Student: The target is a NUDIX family hydrolase from the Terrabacteria group: MKELWDAYDKDINKQELTLVRGEKIPKGYYHLVSEIIVYHKDKIILLTQRSFDKKIAPGLYEASSSGSVLKGETPLEAAKRELYEETGIKVTELIPTYKEIHEEFQTIFYGFIAKVDIQKDSIVLQKEETINYIWLSKEELLKLIQTDKYIPSHIKRLKEGLEKLDD

The starting minibinder is: EEQIIRDFRRAAAGVPPETRQRMIALFRRGLGLDEGTSPAEQDQAFEQLFDIMRQLPPDDREAVRDFLQDNLIEDLEDYLIR

This is the structural model for those sequences.
């Protein structure tokens, strides 16, 4: 079954076009992606490790969860769904952080923070996509992104999201 | 030289030669065609390639973007989406 997306213009007005994952996106149209940073009350951040079967960035870490906004969803609804699907975490509220347009990919990223007070070992991963998880303080995470273990192309948006934490 | 690299060079034909050579090197590295390149180095190479593309004149940028979408759309989706 094909994954369907609503199409948007650069000003984020929904269009009459339906996009299909794996098919070229016509010029002037964009799809939406939600990205979620999970921040625990103990001031640690959830990182997930990409499967080694991935073509891009196999085995690298990222914080924390992400996925496409499906046809009929808002970015907030997609963020909650993706977070639950990928980690088992259910939240009722998310804090919006950033919005970033990538013209080359015709993608608009919506950033969120999920503040949680869960047991740290309660994470349930989608094993075919994500093979491990760890919890790091902000300080430890900022050191990790200086290594070859964190996905470099996501660092800029990560830093934007981290600026929105409670300090 | 691998066929995908020849095709990339053709797509970048309008780009000044020094910039084009740098873009080709980054594209090779992103694809993991250089020995000893780590996953992080591959991802960084694509990010650097995209940074160069953003600075190109529109026609040159569009030609390279169209090439990437035509040949690597699933890889681009993995780059952006889980």
């Amino acid at each position: 079954m094909k994954e369907l997306w609503d199409a948007y213009d650069k000003d984020i007005n929904k269009q009459e076009l339906t996009l299909v994952r794996g098919e070229k996106i016509p010029k002037g149209y964009y799809h939406l992606v939600s990205e979620i940073i999970v921040y625990h009350k103990d001031k640690i951040i959830l990182l997930t490790q990409r499967s080694f079967d991935k073509k891009i960035a196999p085995g690298l870490y990222e914080a924390s969860s992400s996925g496409s906004v499906l046809k009929g969803e808002t970015p907030l609804e997609a963020a909650k769904r993706e977070l639950y699907e990928e980690t088992g975490i259910k939240v009722t509220e998310l804090i919006p952080t950033y919005k970033e347009i990538h013209e080359e990919f015709q993608t608009i990223f919506y950033g969120f923070i999920a503040k949680v007070d869960i047991q740290k070992d309660s994470i349930v991963l989608q094993k075919e996509e994500t093979i491990n998880y760890i919890w790091l303080s902000k300080e430890e995470l900022l050191k990790l992104i200086q290594t070859d273990k964190y996905i470099p192309s996501h660092i800029k948006r990560l830093k934007e999201g981290l600026e929105k934490l409670d300090d | 030289e691998e066929q995908i690299i020849r095709d990339f060079r053709r797509a970048a034909a309008g780009v000044p030669p020094e910039t084009r050579q740098r873009m080709i090197a980054l594209f090779r590295r992103g694809l993991g065609l250089d020995e000893g390149t780590s996953p992080a180095e591959q991802d960084q190479a694509f990010e650097q390639l995209f940074d160069i593309m953003r600075q190109l004149p529109p026609d040159d940028r569009e030609a390279v973007r169209d090439f990437l979408q035509d040949n690597l759309i699933e890889d681009l989706e993995d780059y952006l989406i889980r």

Where do they meet?

Tutor: Binder helix 3 lies against target Pro152 and Ser153. Helix 4 runs past target Lys24 and Phe105, and the tail reaches target Glu62. All structures and outcomes here are computed, so experiments might disagree.

Student: What does D66E/Y79H do? Binder Asp66 pairs with target Lys24, and Tyr79 touches target Ile56 and Ser153.

Tutor: Predicted affinity holds level, so the start remains the working design. Glu66 keeps the salt bridge, and His79 keeps the Ile56 contact but not Ser153. The replacements probably preserve enough of the original chemistry.

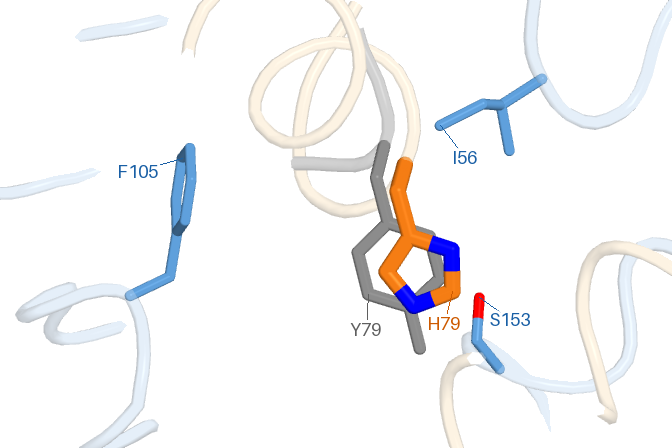
Y79H beside target Ile56, Phe105 and Ser153, with the old side chain gray, the new orange and the target blue. Each close-up shows one of several predicted models, with close polar atoms joined by dashes; the text counts only contacts that most of the models share.

Student: And D70L? Binder Asp70 also forms a salt bridge with target Lys24.

Tutor: A predicted loss. Leucine hardly reaches the lysine, and the missing negative charge is the likely cause.

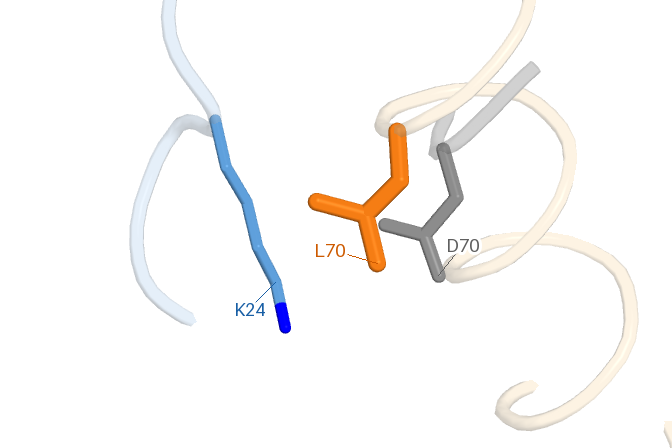
D70L beside target Lys24.

Student: What about D70N at that same bridge?

Tutor: Predicted affinity decreases. Asparagine only grazes target Lys24 despite matching aspartate's size, which suggests that charge matters here.

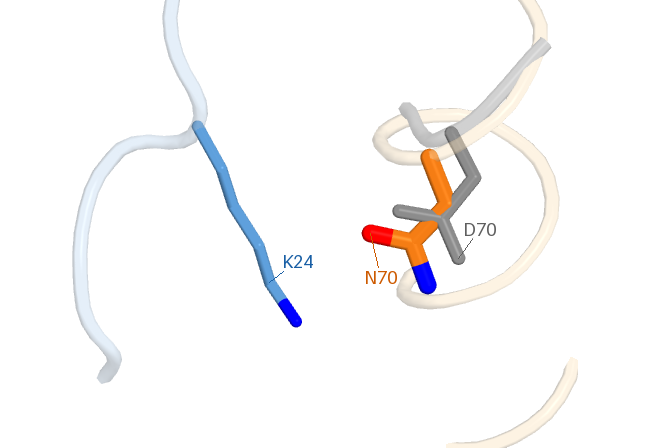
D70N beside target Lys24.

Student: How does L80R fare? Binder Leu80 rests against target Phe105 and Phe109.

Tutor: The prediction is essentially unchanged. Arginine keeps Phe105 and hydrogen-bonds to target His31 and Thr107, perhaps offsetting the lost Phe109 contact. It is not carried forward.

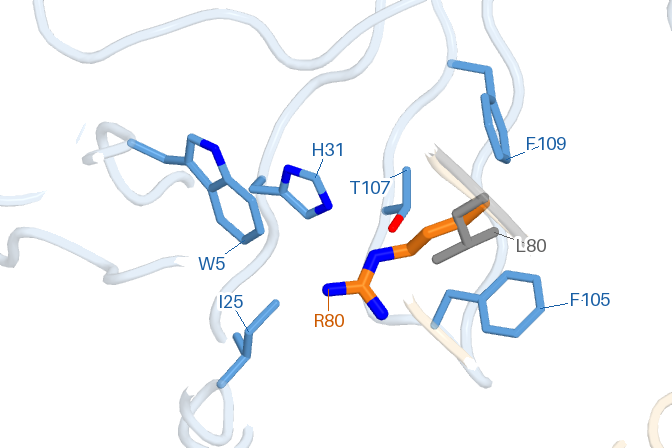
L80R among target His31, Phe105, Thr107 and Phe109.

Student: And E62Q/R82I? Binder Glu62 pairs with target Lys27, and binder Arg82 with target Glu62 and Glu86.

Tutor: This variant gives a predicted loss. Gln62 scarcely meets Lys27, while Ile82 touches the target glutamates without pairing with them. Lost salt bridges may be responsible, but neither mutation is tested alone.

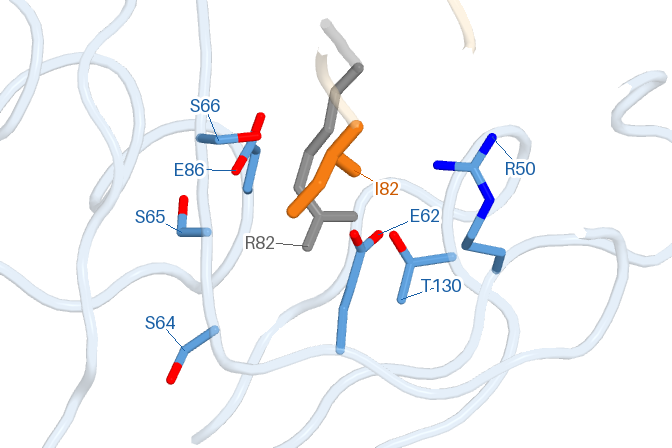
R82I among target Glu62, Ser66 and Glu86.

Student: What about L80V/I81E? Binder Leu80 contacts target Phe105 and Phe109, and Ile81 contacts target His31, Val33 and Gly67.

Tutor: Predicted affinity stays about level, and the working design stands. Valine retains both phenylalanines. Glu81 pairs with target Arg21 and hydrogen-bonds to target Ser68, possibly balancing lost hydrophobic contact and repulsion from target Glu3.

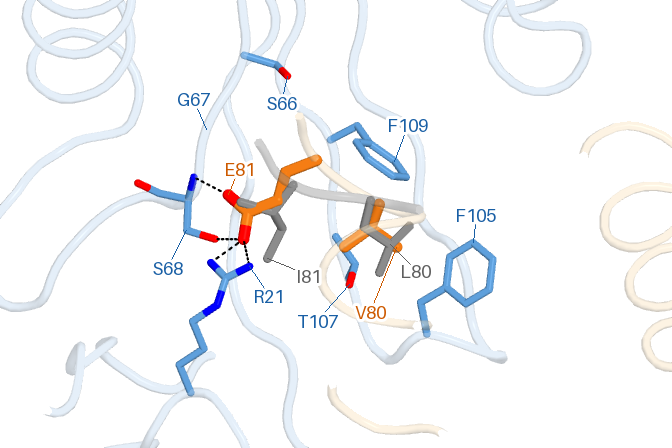
L80V/I81E with target Arg21, Ser68, Phe105 and Phe109.

Student: And D70Y, replacing the aspartate paired with target Lys24?

Tutor: Predicted affinity decreases. Tyrosine finds no lasting contact with the target, so apparently nothing compensates for the bridge.

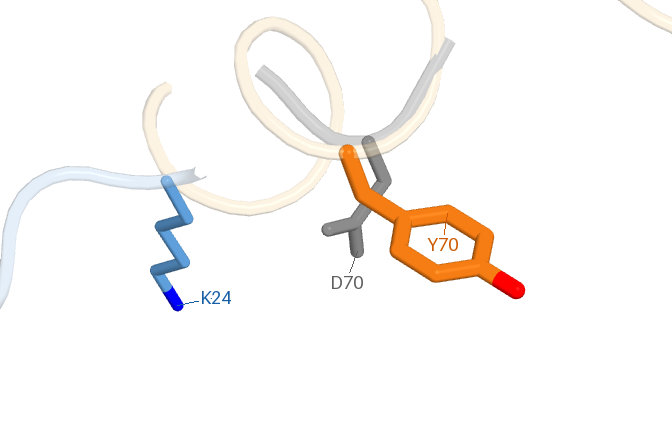
D70Y with target Lys24.

Student: What happens with Q44I? Binder Gln44 leans on target Pro152.

Tutor: No real predicted change, so glutamine stays. Isoleucine touches the same proline, suggesting that the amide is dispensable.

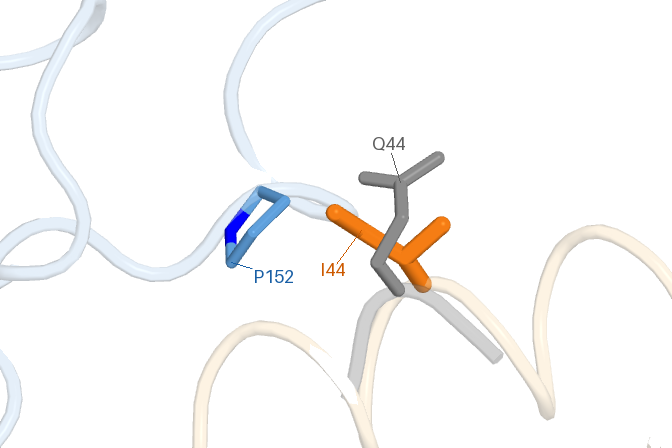
Q44I beside target Pro152.

Student: And I73L/L76F? Binder Ile73 touches target Gly22, and Leu76 touches target Phe105.

Tutor: A predicted gain, and this becomes the working design. Leu73 spreads across target Gly22, Glu23, Lys24 and Phe105, while Phe76 spans target Ile56 and Phe105. Different branching and a larger ring plausibly fill the interface better, though neither can take sole credit.

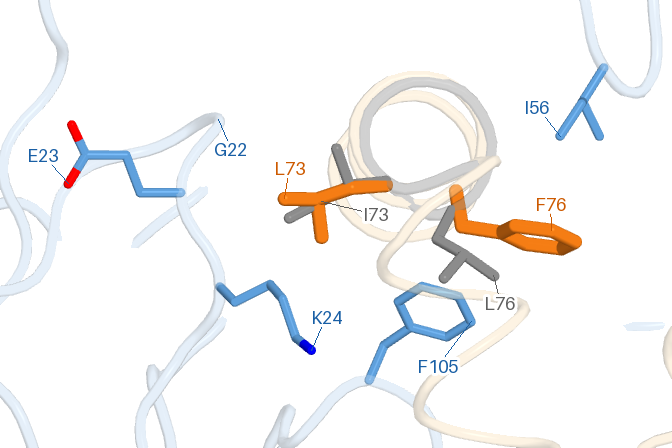
I73L/L76F with target Gly22, Glu23, Lys24, Ile56 and Phe105.

Student: How about R65T? Binder Arg65 lies against target Glu104.

Tutor: Predicted affinity increases, and the mutation is kept. Threonine touches the same glutamate, while distant binder Arg82 gains a hydrogen bond to target Ser66 and loses contact with target Glu86. These contacts do not clearly explain the result.

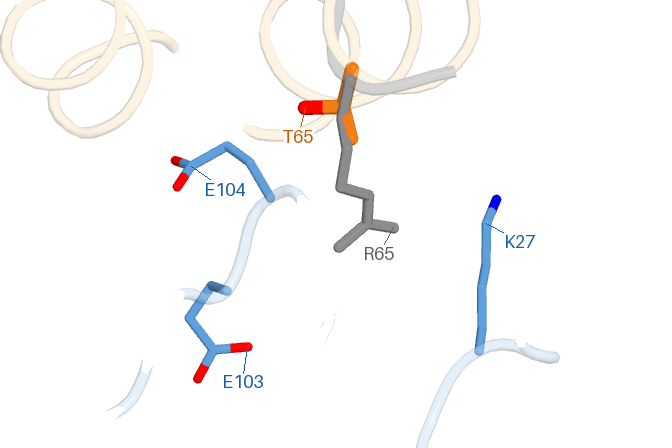
R65T with target Lys27, Glu103 and Glu104.

Student: And E77D? Binder Glu77 hydrogen-bonds to the backbone of target Gly22.

Tutor: That brings a predicted loss. Aspartate keeps the bond, but binder Leu73 loses target Lys24, and binder Arg82 loses its bond to target Ser66. Reaching with a shorter side chain may shift the helix.

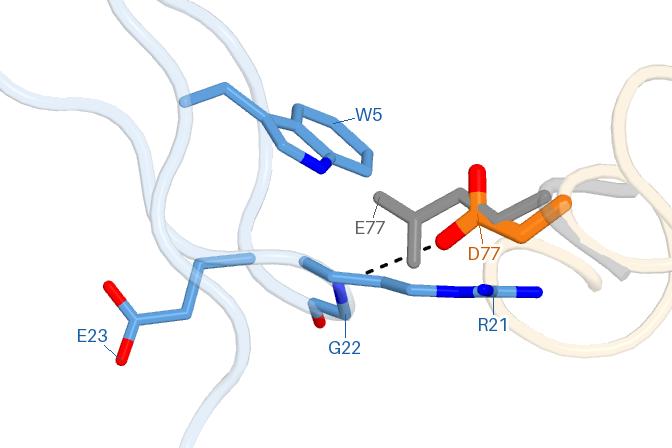
E77D near target Arg21, Gly22 and Glu23.

Student: What does R82S do? Binder Arg82 now pairs with target Glu62 and hydrogen-bonds to target Ser66.

Tutor: Predicted affinity is much the same, so arginine stays. Serine hydrogen-bonds to both partners, which suggests that a small polar group can substitute for the charge.

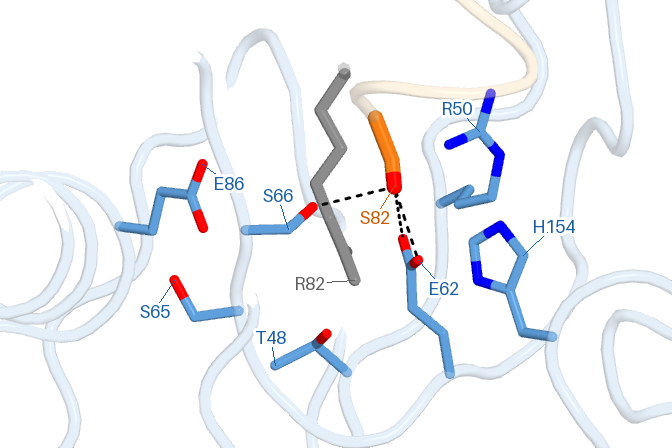
R82S near target Glu62, Ser65 and Ser66.

Student: And D70Q? Binder Asp70 still pairs with target Lys24.

Tutor: A large predicted loss. Glutamine makes only a glancing contact, and binder Arg82 rearranges too. As with leucine, asparagine and tyrosine, removing the charge is the likely cause, though that does not explain the steeper drop.

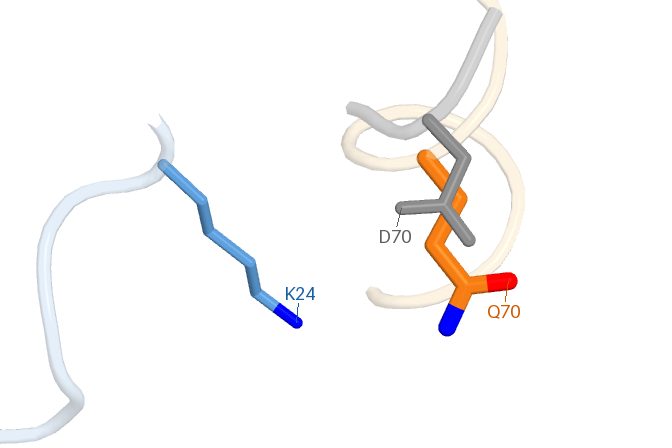
D70Q beside target Lys24.

Student: What about Q69H? Binder Gln69 touches target Lys24 and Phe105, and hydrogen-bonds to target Gln106 and the Glu104 backbone.

Tutor: The prediction is about even, and the working design is unchanged. Histidine keeps all of these except the Gln106 bond, which may therefore contribute little.

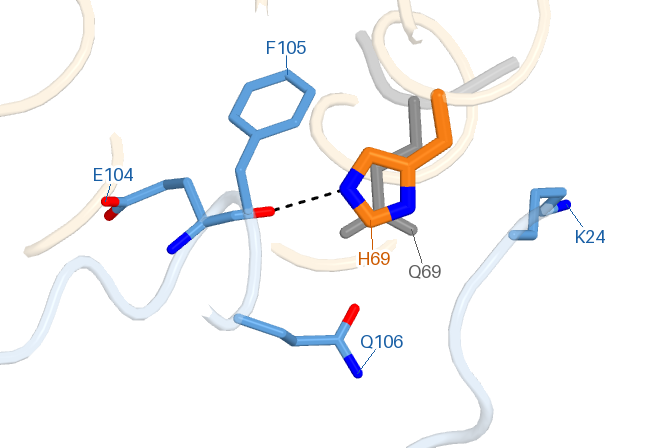
Q69H with target Lys24, Glu104, Phe105 and Gln106.

Student: And E74D/L80Q? Binder Glu74 just brushes target Gly22, while Leu80 nestles against target His102, Phe105 and Phe109.

Tutor: Predicted affinity decreases. Asp74 remains peripheral. Gln80 hydrogen-bonds to target Thr107 but keeps only Phe109 among those rings. Poorer hydrophobic packing is a plausible cause, although the two mutations are not separated.

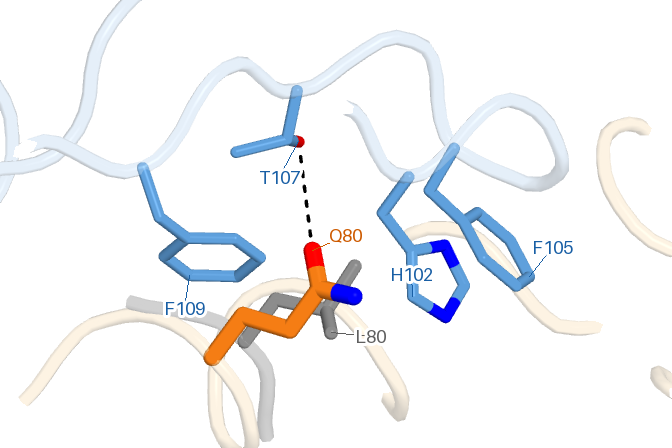
L80Q among target His102, Phe105, Thr107 and Phe109.

Student: How does D43W fare? Binder Asp43 touches target Ile151, Pro152 and Ser153, and hydrogen-bonds to that serine's side chain and backbone.

Tutor: It gives a large predicted gain and joins the working design. Tryptophan gives up those bonds and lies against target Ile56 and Pro152. Covering these nonpolar residues with a broad ring probably outweighs hydrogen bonds that compete with water. Elsewhere, binder Leu68 meets target Phe105, and binder Asp66 pairs with target Lys27, while binder Phe76 leaves Ile56.

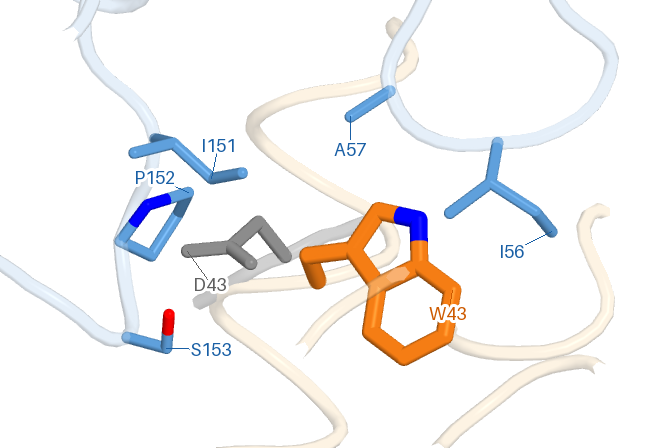
D43W with target Ile56, Ile151, Pro152 and Ser153.

Student: Which design comes out best overall?

Tutor: The one carrying D43W/R65T/I73L/L76F, with a large predicted gain over the start and a confidently modelled interface: EEQIIRDFRRAAAGVPPETRQRMIALFRRGLGLDEGTSPAEQWQAFEQLFDIMRQLPPDDREAVTDFLQDNLLEDFEDYLIR

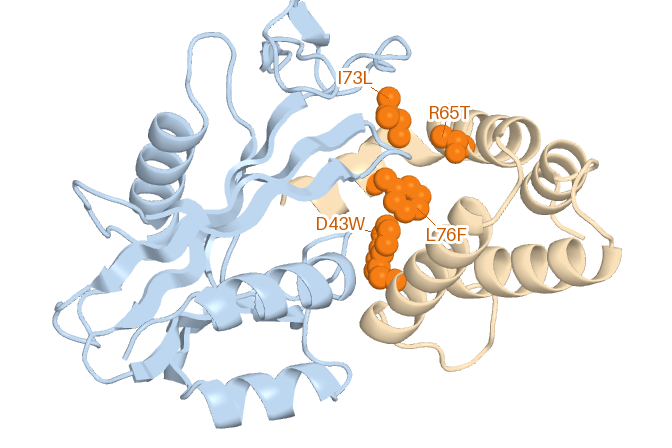
The final complex, with the target pale blue, the binder pale orange and the changed side chains as orange spheres.

Student: So what does this target want from a binder?

Tutor: The predictions favor tryptophan at binder position 43, against target Ile56 and Pro152, and hydrophobic packing around target Phe105 from binder Leu73 and Phe76, taken together. They also favor a negative charge at binder position 70 facing target Lys24, glutamate's reach at 77, and threonine over arginine at 65.

Binder position 80 accepts leucine, arginine or, alongside I81E, valine, all of which retain target Phe105. Position 82 accepts arginine or serine, both making polar bonds to target Glu62. The predictions argue against neutralizing binder Asp70, shortening Glu77, and the pairs E62Q/R82I and E74D/L80Q.